Client: A histidine sits midway along an alanine-rich helix at the site I care about on bacterial peptidyl-tRNA hydrolase.

The target sequence is: MKQVIVVNEALQLPRGKLAAQVAHAAVAALLWAEEDELNRWLDEGMPKIVLRVGSEAELLEIHAKAKAKDLPTDLIRDAGRTVVEAGTLTCVGIGPADDEAINSVTGHLSLLR

The starting minibinder, 90 residues long, is: SLAEKLRGLARVIRRAAIAYRAALRIAAAILSANTQSEEELERNTRTLLEDLPGIQRAMIDYVKDFMRRNGLGAGPNEELDAAILSLIKQ

How do they fit together?

Consultant: Binder helix 1 lies against that target helix and reaches across to the target's L38, L42, M46 and K48. Binder helix 2 runs along the target from R15 to L31. All structures and binding changes here come from a computer model's assessment of each interface, not from measurement. Each mutant is compared with the parent, meaning the best design so far.

Client: What is the impact of A to M at binder position 19, together with L to K at position 48?

Consultant: Predicted binding strength decreases. In the parent, A19 rests against target V27 and L30, and L48 against target A20. The mutant cannot be placed reliably, so its contacts are unknown. Crowding at 19 or a charge on a nonpolar surface at 48 could be responsible.

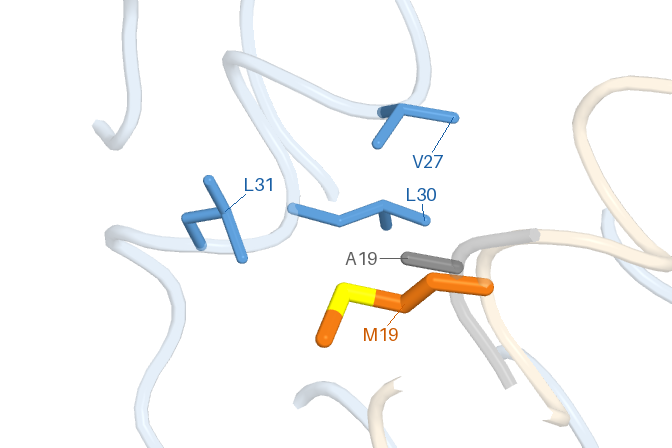
A to M at position 19, with the old side chain gray, the new one orange, and target V27, L30 and L31 blue. Only one of the repeated predictions is pictured each time, with dashes for its possible hydrogen bonds; the discussion ignores those that don't recur across predictions.

Client: With M to L at position 59, is binding stronger or weaker?

Consultant: Much stronger in the prediction, and this mutant becomes the parent. On helix 2, methionine touches target V27, whereas leucine reaches both V27 and L31. Its branched, less flexible side chain probably fits this hydrophobic patch more snugly.

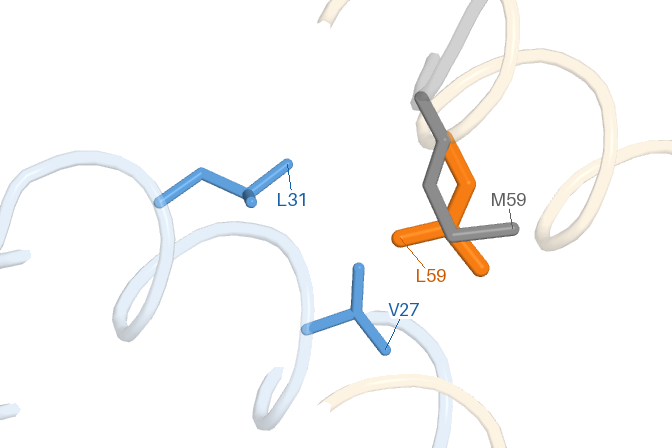
M to L at position 59, beside target V27 and L31.

Client: So if I introduce I to L at position 30 and E to W at position 50, does binding go down?

Consultant: Yes, it is predicted to drop sharply. Position 30 keeps its contacts with target L18, A19 and V22, and W50 adds packing and a backbone hydrogen bond with target R81. However, binder I26 loses target V22 and A23, and binder A27 loses target A19. Helix 1 may sit less well, though neither substitution can be singled out.

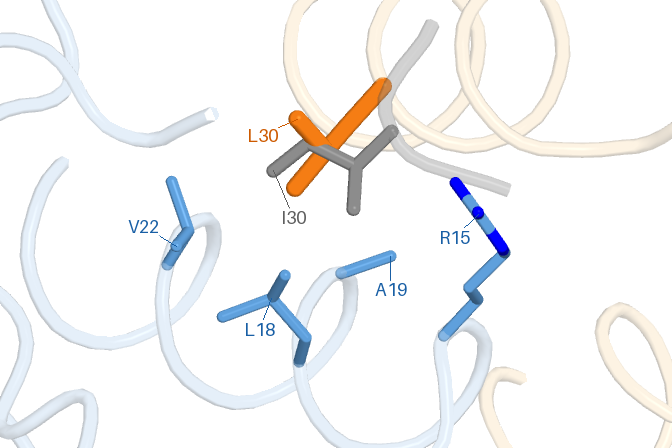
I to L at position 30, with target R15, L18, A19 and V22.

Client: Is A to G at position 33 favourable or unfavourable?

Consultant: Neither; it looks neutral in the model, so the parent stays. This loop position only grazes target R15 with either residue, which suggests the methyl group contributes little.

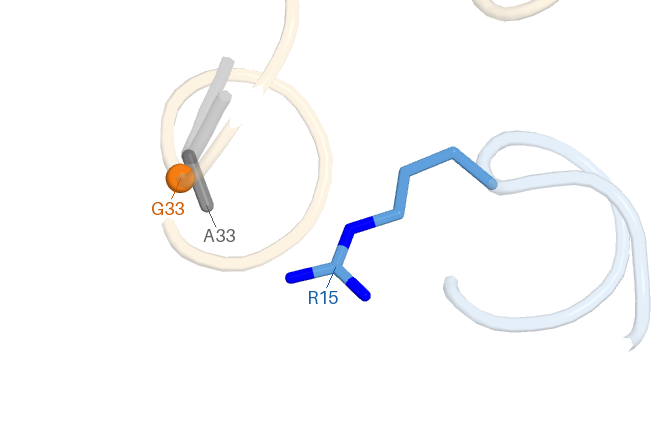
A to G at position 33, near target R15.

Client: What happens with I to F at position 26 plus L to Q at position 31?

Consultant: Computed binding strength decreases greatly. Binder I26 touches target V22, A23 and K48; phenylalanine gives up A23 but adds I5, A26 and V50. At binder position 31, both residues merely brush target R15, G16 and A19. These contacts don't explain the loss or show which substitution causes it.

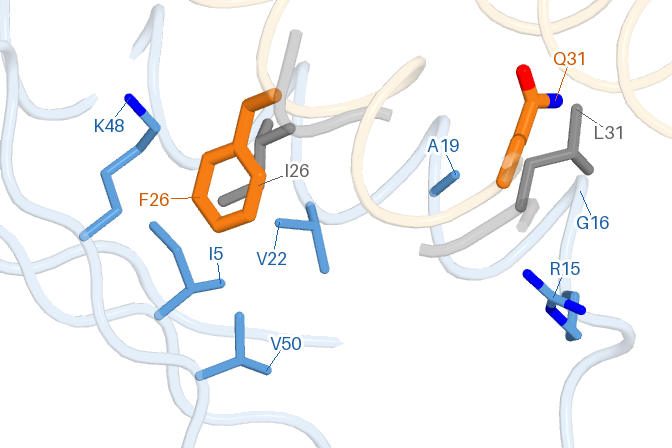
I to F at position 26 and L to Q at position 31, with target I5, R15, G16, A19, V22, K48 and V50.

Client: Stronger or weaker for R to F at position 11?

Consultant: Neither; predicted binding is about equal, and the substitution is not kept. The arginine on helix 1 hardly reaches target E35, while phenylalanine lies against it. A nonpolar ring probably gains little beside a carboxylate.

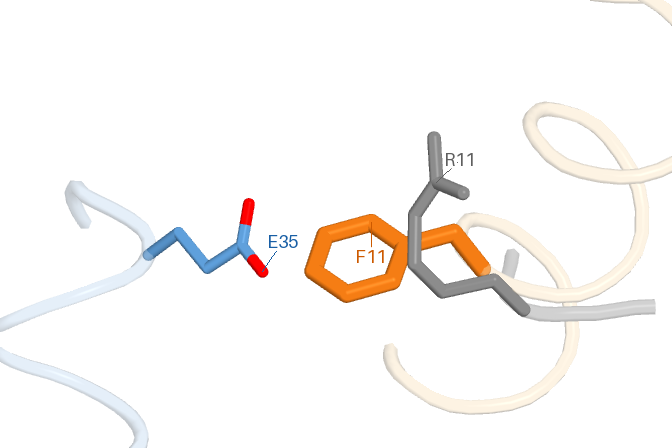
R to F at position 11, next to target E35.

Client: If I change R to Q at position 15, does binding go down?

Consultant: Yes, it drops in the model. Both side chains lean from helix 1 onto target L38, so that contact doesn't account for it. Glutamine is shorter and uncharged, and may suit the nearby acidic target residues E34 and E35 less well.

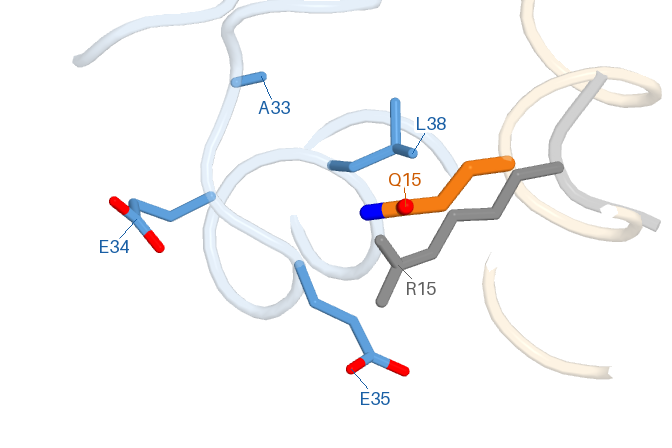
R to Q at position 15, with target A33, E34, E35 and L38.

Client: How would you class A to Q at position 19 with E to M at position 50: favourable or unfavourable?

Consultant: Strongly unfavourable, by prediction. The parent's A19 sits against target V27, while its E50 only skims target R81 and T82. The mutant has no dependable modelled arrangement. Both mutants that enlarge position 19 fare worse, hinting at limited room, but each carries a second substitution.

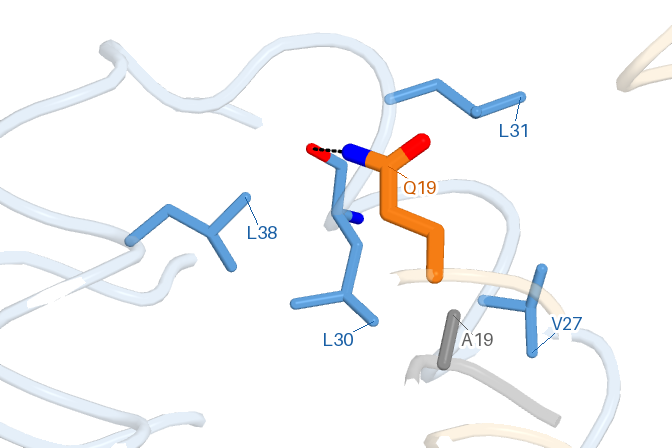
A to Q at position 19, among target V27, L30, L31 and L38.

Client: What does Y to R at position 62 do to binding strength?

Consultant: It is expected to decrease greatly. This helix 2 position touches target L31 with either residue. A broad aromatic ring probably covers that leucine better than a flexible, charged side chain does.

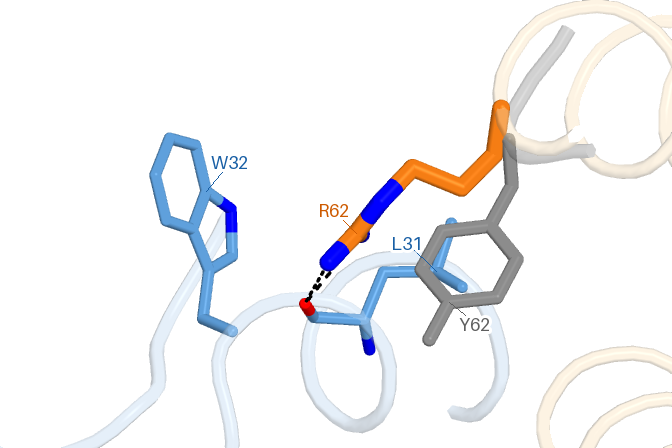
Y to R at position 62, beside target L31 and W32.

Client: Which word fits N to L at position 44, stronger or weaker?

Consultant: Weaker, by a large predicted margin. Both residues lie against target R15 and G16, but asparagine, on helix 2, also hydrogen bonds to the G16 backbone, which leucine's side chain cannot do. Helix 1 loses some packing on target A19, V22 and A23 too. A polar group seems to suit this exposed backbone.

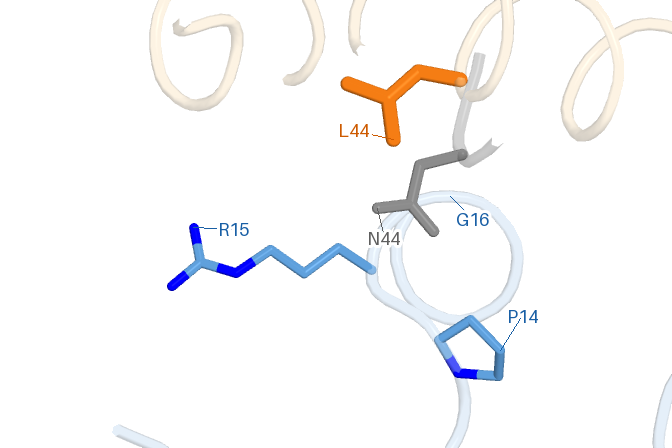
N to L at position 44, with target P14, R15 and G16.

Client: So if I introduce L to V at position 48, does binding go down?

Consultant: Yes, modelled binding drops. Leucine reaches from helix 2 to target A19 and A20, while valine loses both and touches G16 instead. It appears too short to cover the shallow surface those alanines form.

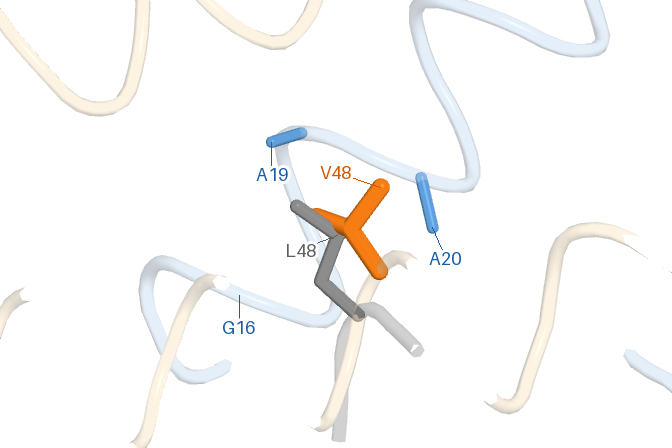
L to V at position 48, facing target G16, A19 and A20.

Client: And is L to F at position 48 favourable or unfavourable?

Consultant: Highly favourable in the prediction, so F48 joins L59 in the parent. Phenylalanine meets the same target A19 and A20, and its larger, flat ring plausibly fills the space above them better. Elsewhere, binder R14 gains a hydrogen bond to target N39, and binder R15 one to the backbone of target L31, although binder N44 loses its bond to target G16.

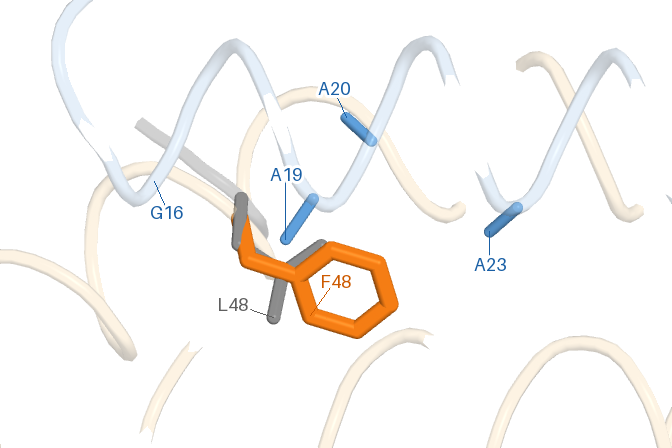
L to F at position 48, facing target G16, A19, A20 and A23.

Client: What is the effect of R to D at position 14 combined with R to Q at position 15?

Consultant: Predicted binding strength decreases. In this parent, both arginines form salt bridges with target E35. R14 also hydrogen bonds to target N39, and R15 to the backbone of target L30, L31 and A33. D14 makes no lasting contact, and Q15 keeps only the packing on target L38. Since glutamine at 15 is already unfavourable alone, the aspartate's share is unclear.

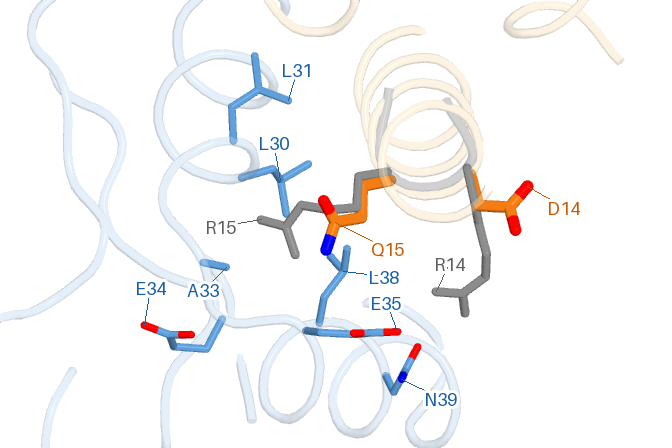
R to D at position 14 and R to Q at position 15, with target L30, L31, A33, E35, L38 and N39.

Client: Is binding stronger or weaker with R to H at position 11?

Consultant: Neither; it is computed to be about equal, so R11 stays. Histidine keeps the contact with target E35 and adds a hydrogen bond, while binder A22 loses touch with target W41. Position 11 seems tolerant of quite different side chains.

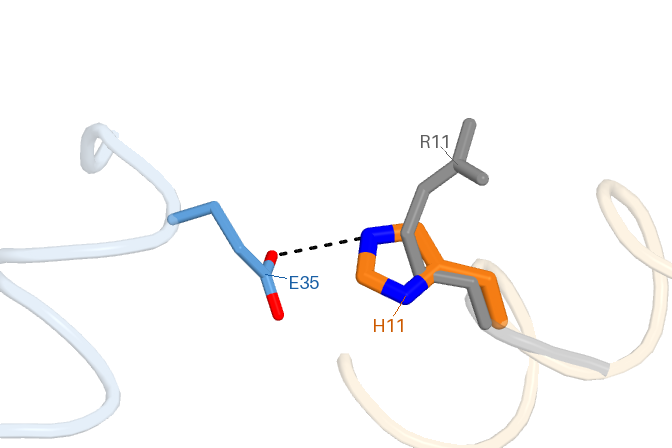
R to H at position 11, next to target E35.

Client: If I introduce R to E at position 25 and A to H at position 58, does binding go down?

Consultant: No, it is predicted to go up, and both substitutions enter the parent. On helix 1, E25 keeps the contact with target M46 and forms a salt bridge with target K48, where arginine offers a like charge. On helix 2, alanine scarcely reaches target H24, whereas H58 hydrogen bonds to it and lies against both H24 and A28. Either or both could supply the gain.

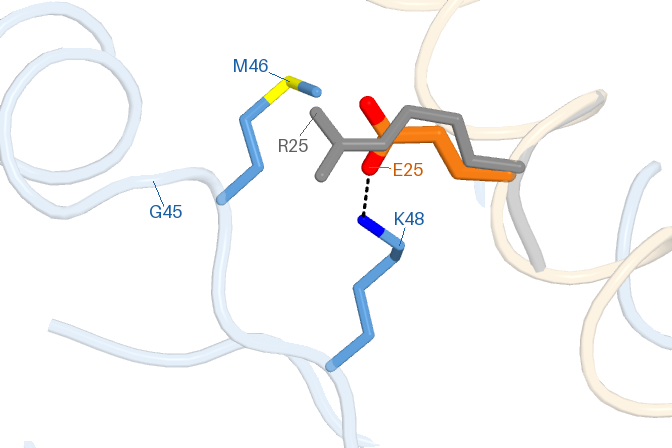
R to E at position 25, with target G45, M46 and K48.

Client: Favourable or unfavourable for A to D at position 33?

Consultant: Neither; the prediction is neutral, and the parent is unchanged. Alanine's faint contact with target R15 goes, and aspartate finds no stable partner. Binder N34 loses a hydrogen bond to the backbone of target R113 while binder N44 regains its bond to target G16, so these shifts may cancel.

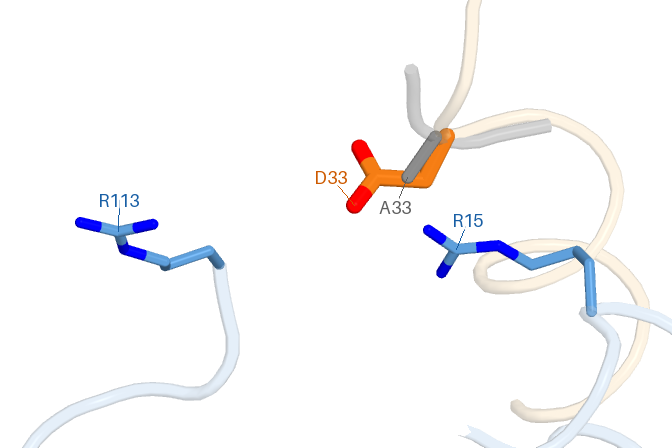
A to D at position 33, near target R15 and R113.

Client: How does A to L at position 16, with Y to M at position 62, affect binding strength?

Consultant: It decreases greatly in the model. Binder A16 has no persistent contact, while leucine reaches target L31. M62 keeps tyrosine's contact with that same leucine and adds target V27. Meanwhile, binder R15 loses its hydrogen bond to the backbone of target L31. Crowding there or loss of the aromatic ring could outweigh the added packing.

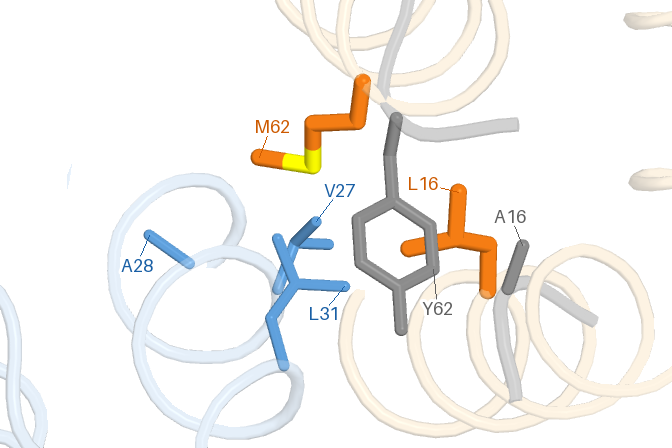
A to L at position 16 and Y to M at position 62, around target V27, A28 and L31.

Client: With I to F at position 26 on its own, is binding stronger or weaker?

Consultant: Neither; predicted binding is about equal, so I26 stays. Both residues touch target I5, V22, K48 and V50, and the ring trades A23 for Q3 and A26. This casts suspicion on L to Q at position 31 in the earlier pair, although the parent differs.

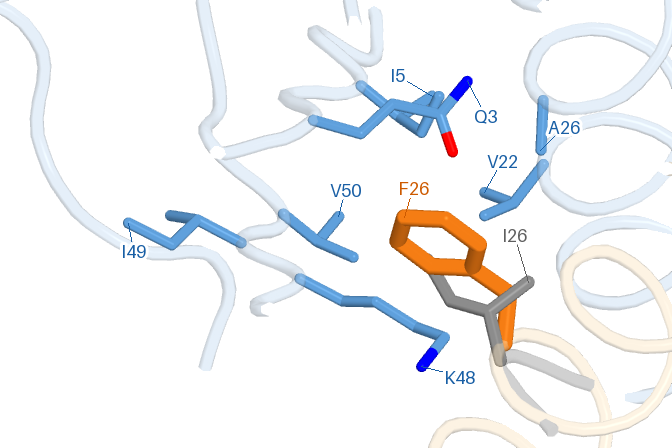
I to F at position 26, with target Q3, I5, V22, A26, K48 and V50.

Client: Which design comes out best overall?

Consultant: The one carrying R to E at position 25, L to F at position 48, A to H at position 58 and M to L at position 59. Its interface is modelled with confidence, and its predicted binding is far better than the starting design's.

Its sequence is: SLAEKLRGLARVIRRAAIAYRAALEIAAAILSANTQSEEELERNTRTFLEDLPGIQRHLIDYVKDFMRRNGLGAGPNEELDAAILSLIKQ

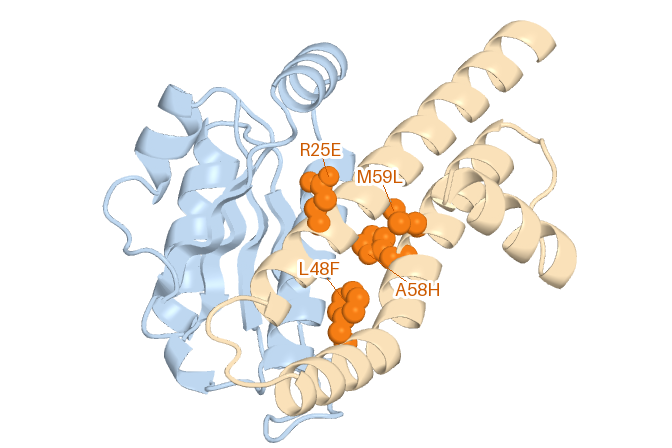
The final complex, with the target pale blue, the binder pale orange, and side chains that differ from the start as orange spheres.

Client: So what does this target want from a binder?

Consultant: The predictions chiefly favour well-fitted hydrophobic side chains along its alanine-rich helix: phenylalanine at binder position 48 over target A19 and A20, leucine at 59 against target V27 and L31, and tyrosine at 62 on target L31. Binder I26 and I30 extend that packing, with phenylalanine also tolerated at 26.

Around this core, they favour matched polar groups: arginine at 15 for target E35 and the neighbouring backbone, asparagine at 44 near target R15 and G16, and, as a pair, glutamate at 25 and histidine at 58 for target K48 and H24. Binder positions 11 and 33 look permissive.

They argue against shortening 48 to valine, or placing glutamine at 15, leucine at 44 or arginine at 62. Enlarging 19 and making 31 polar also look risky, though that evidence comes only from paired substitutions.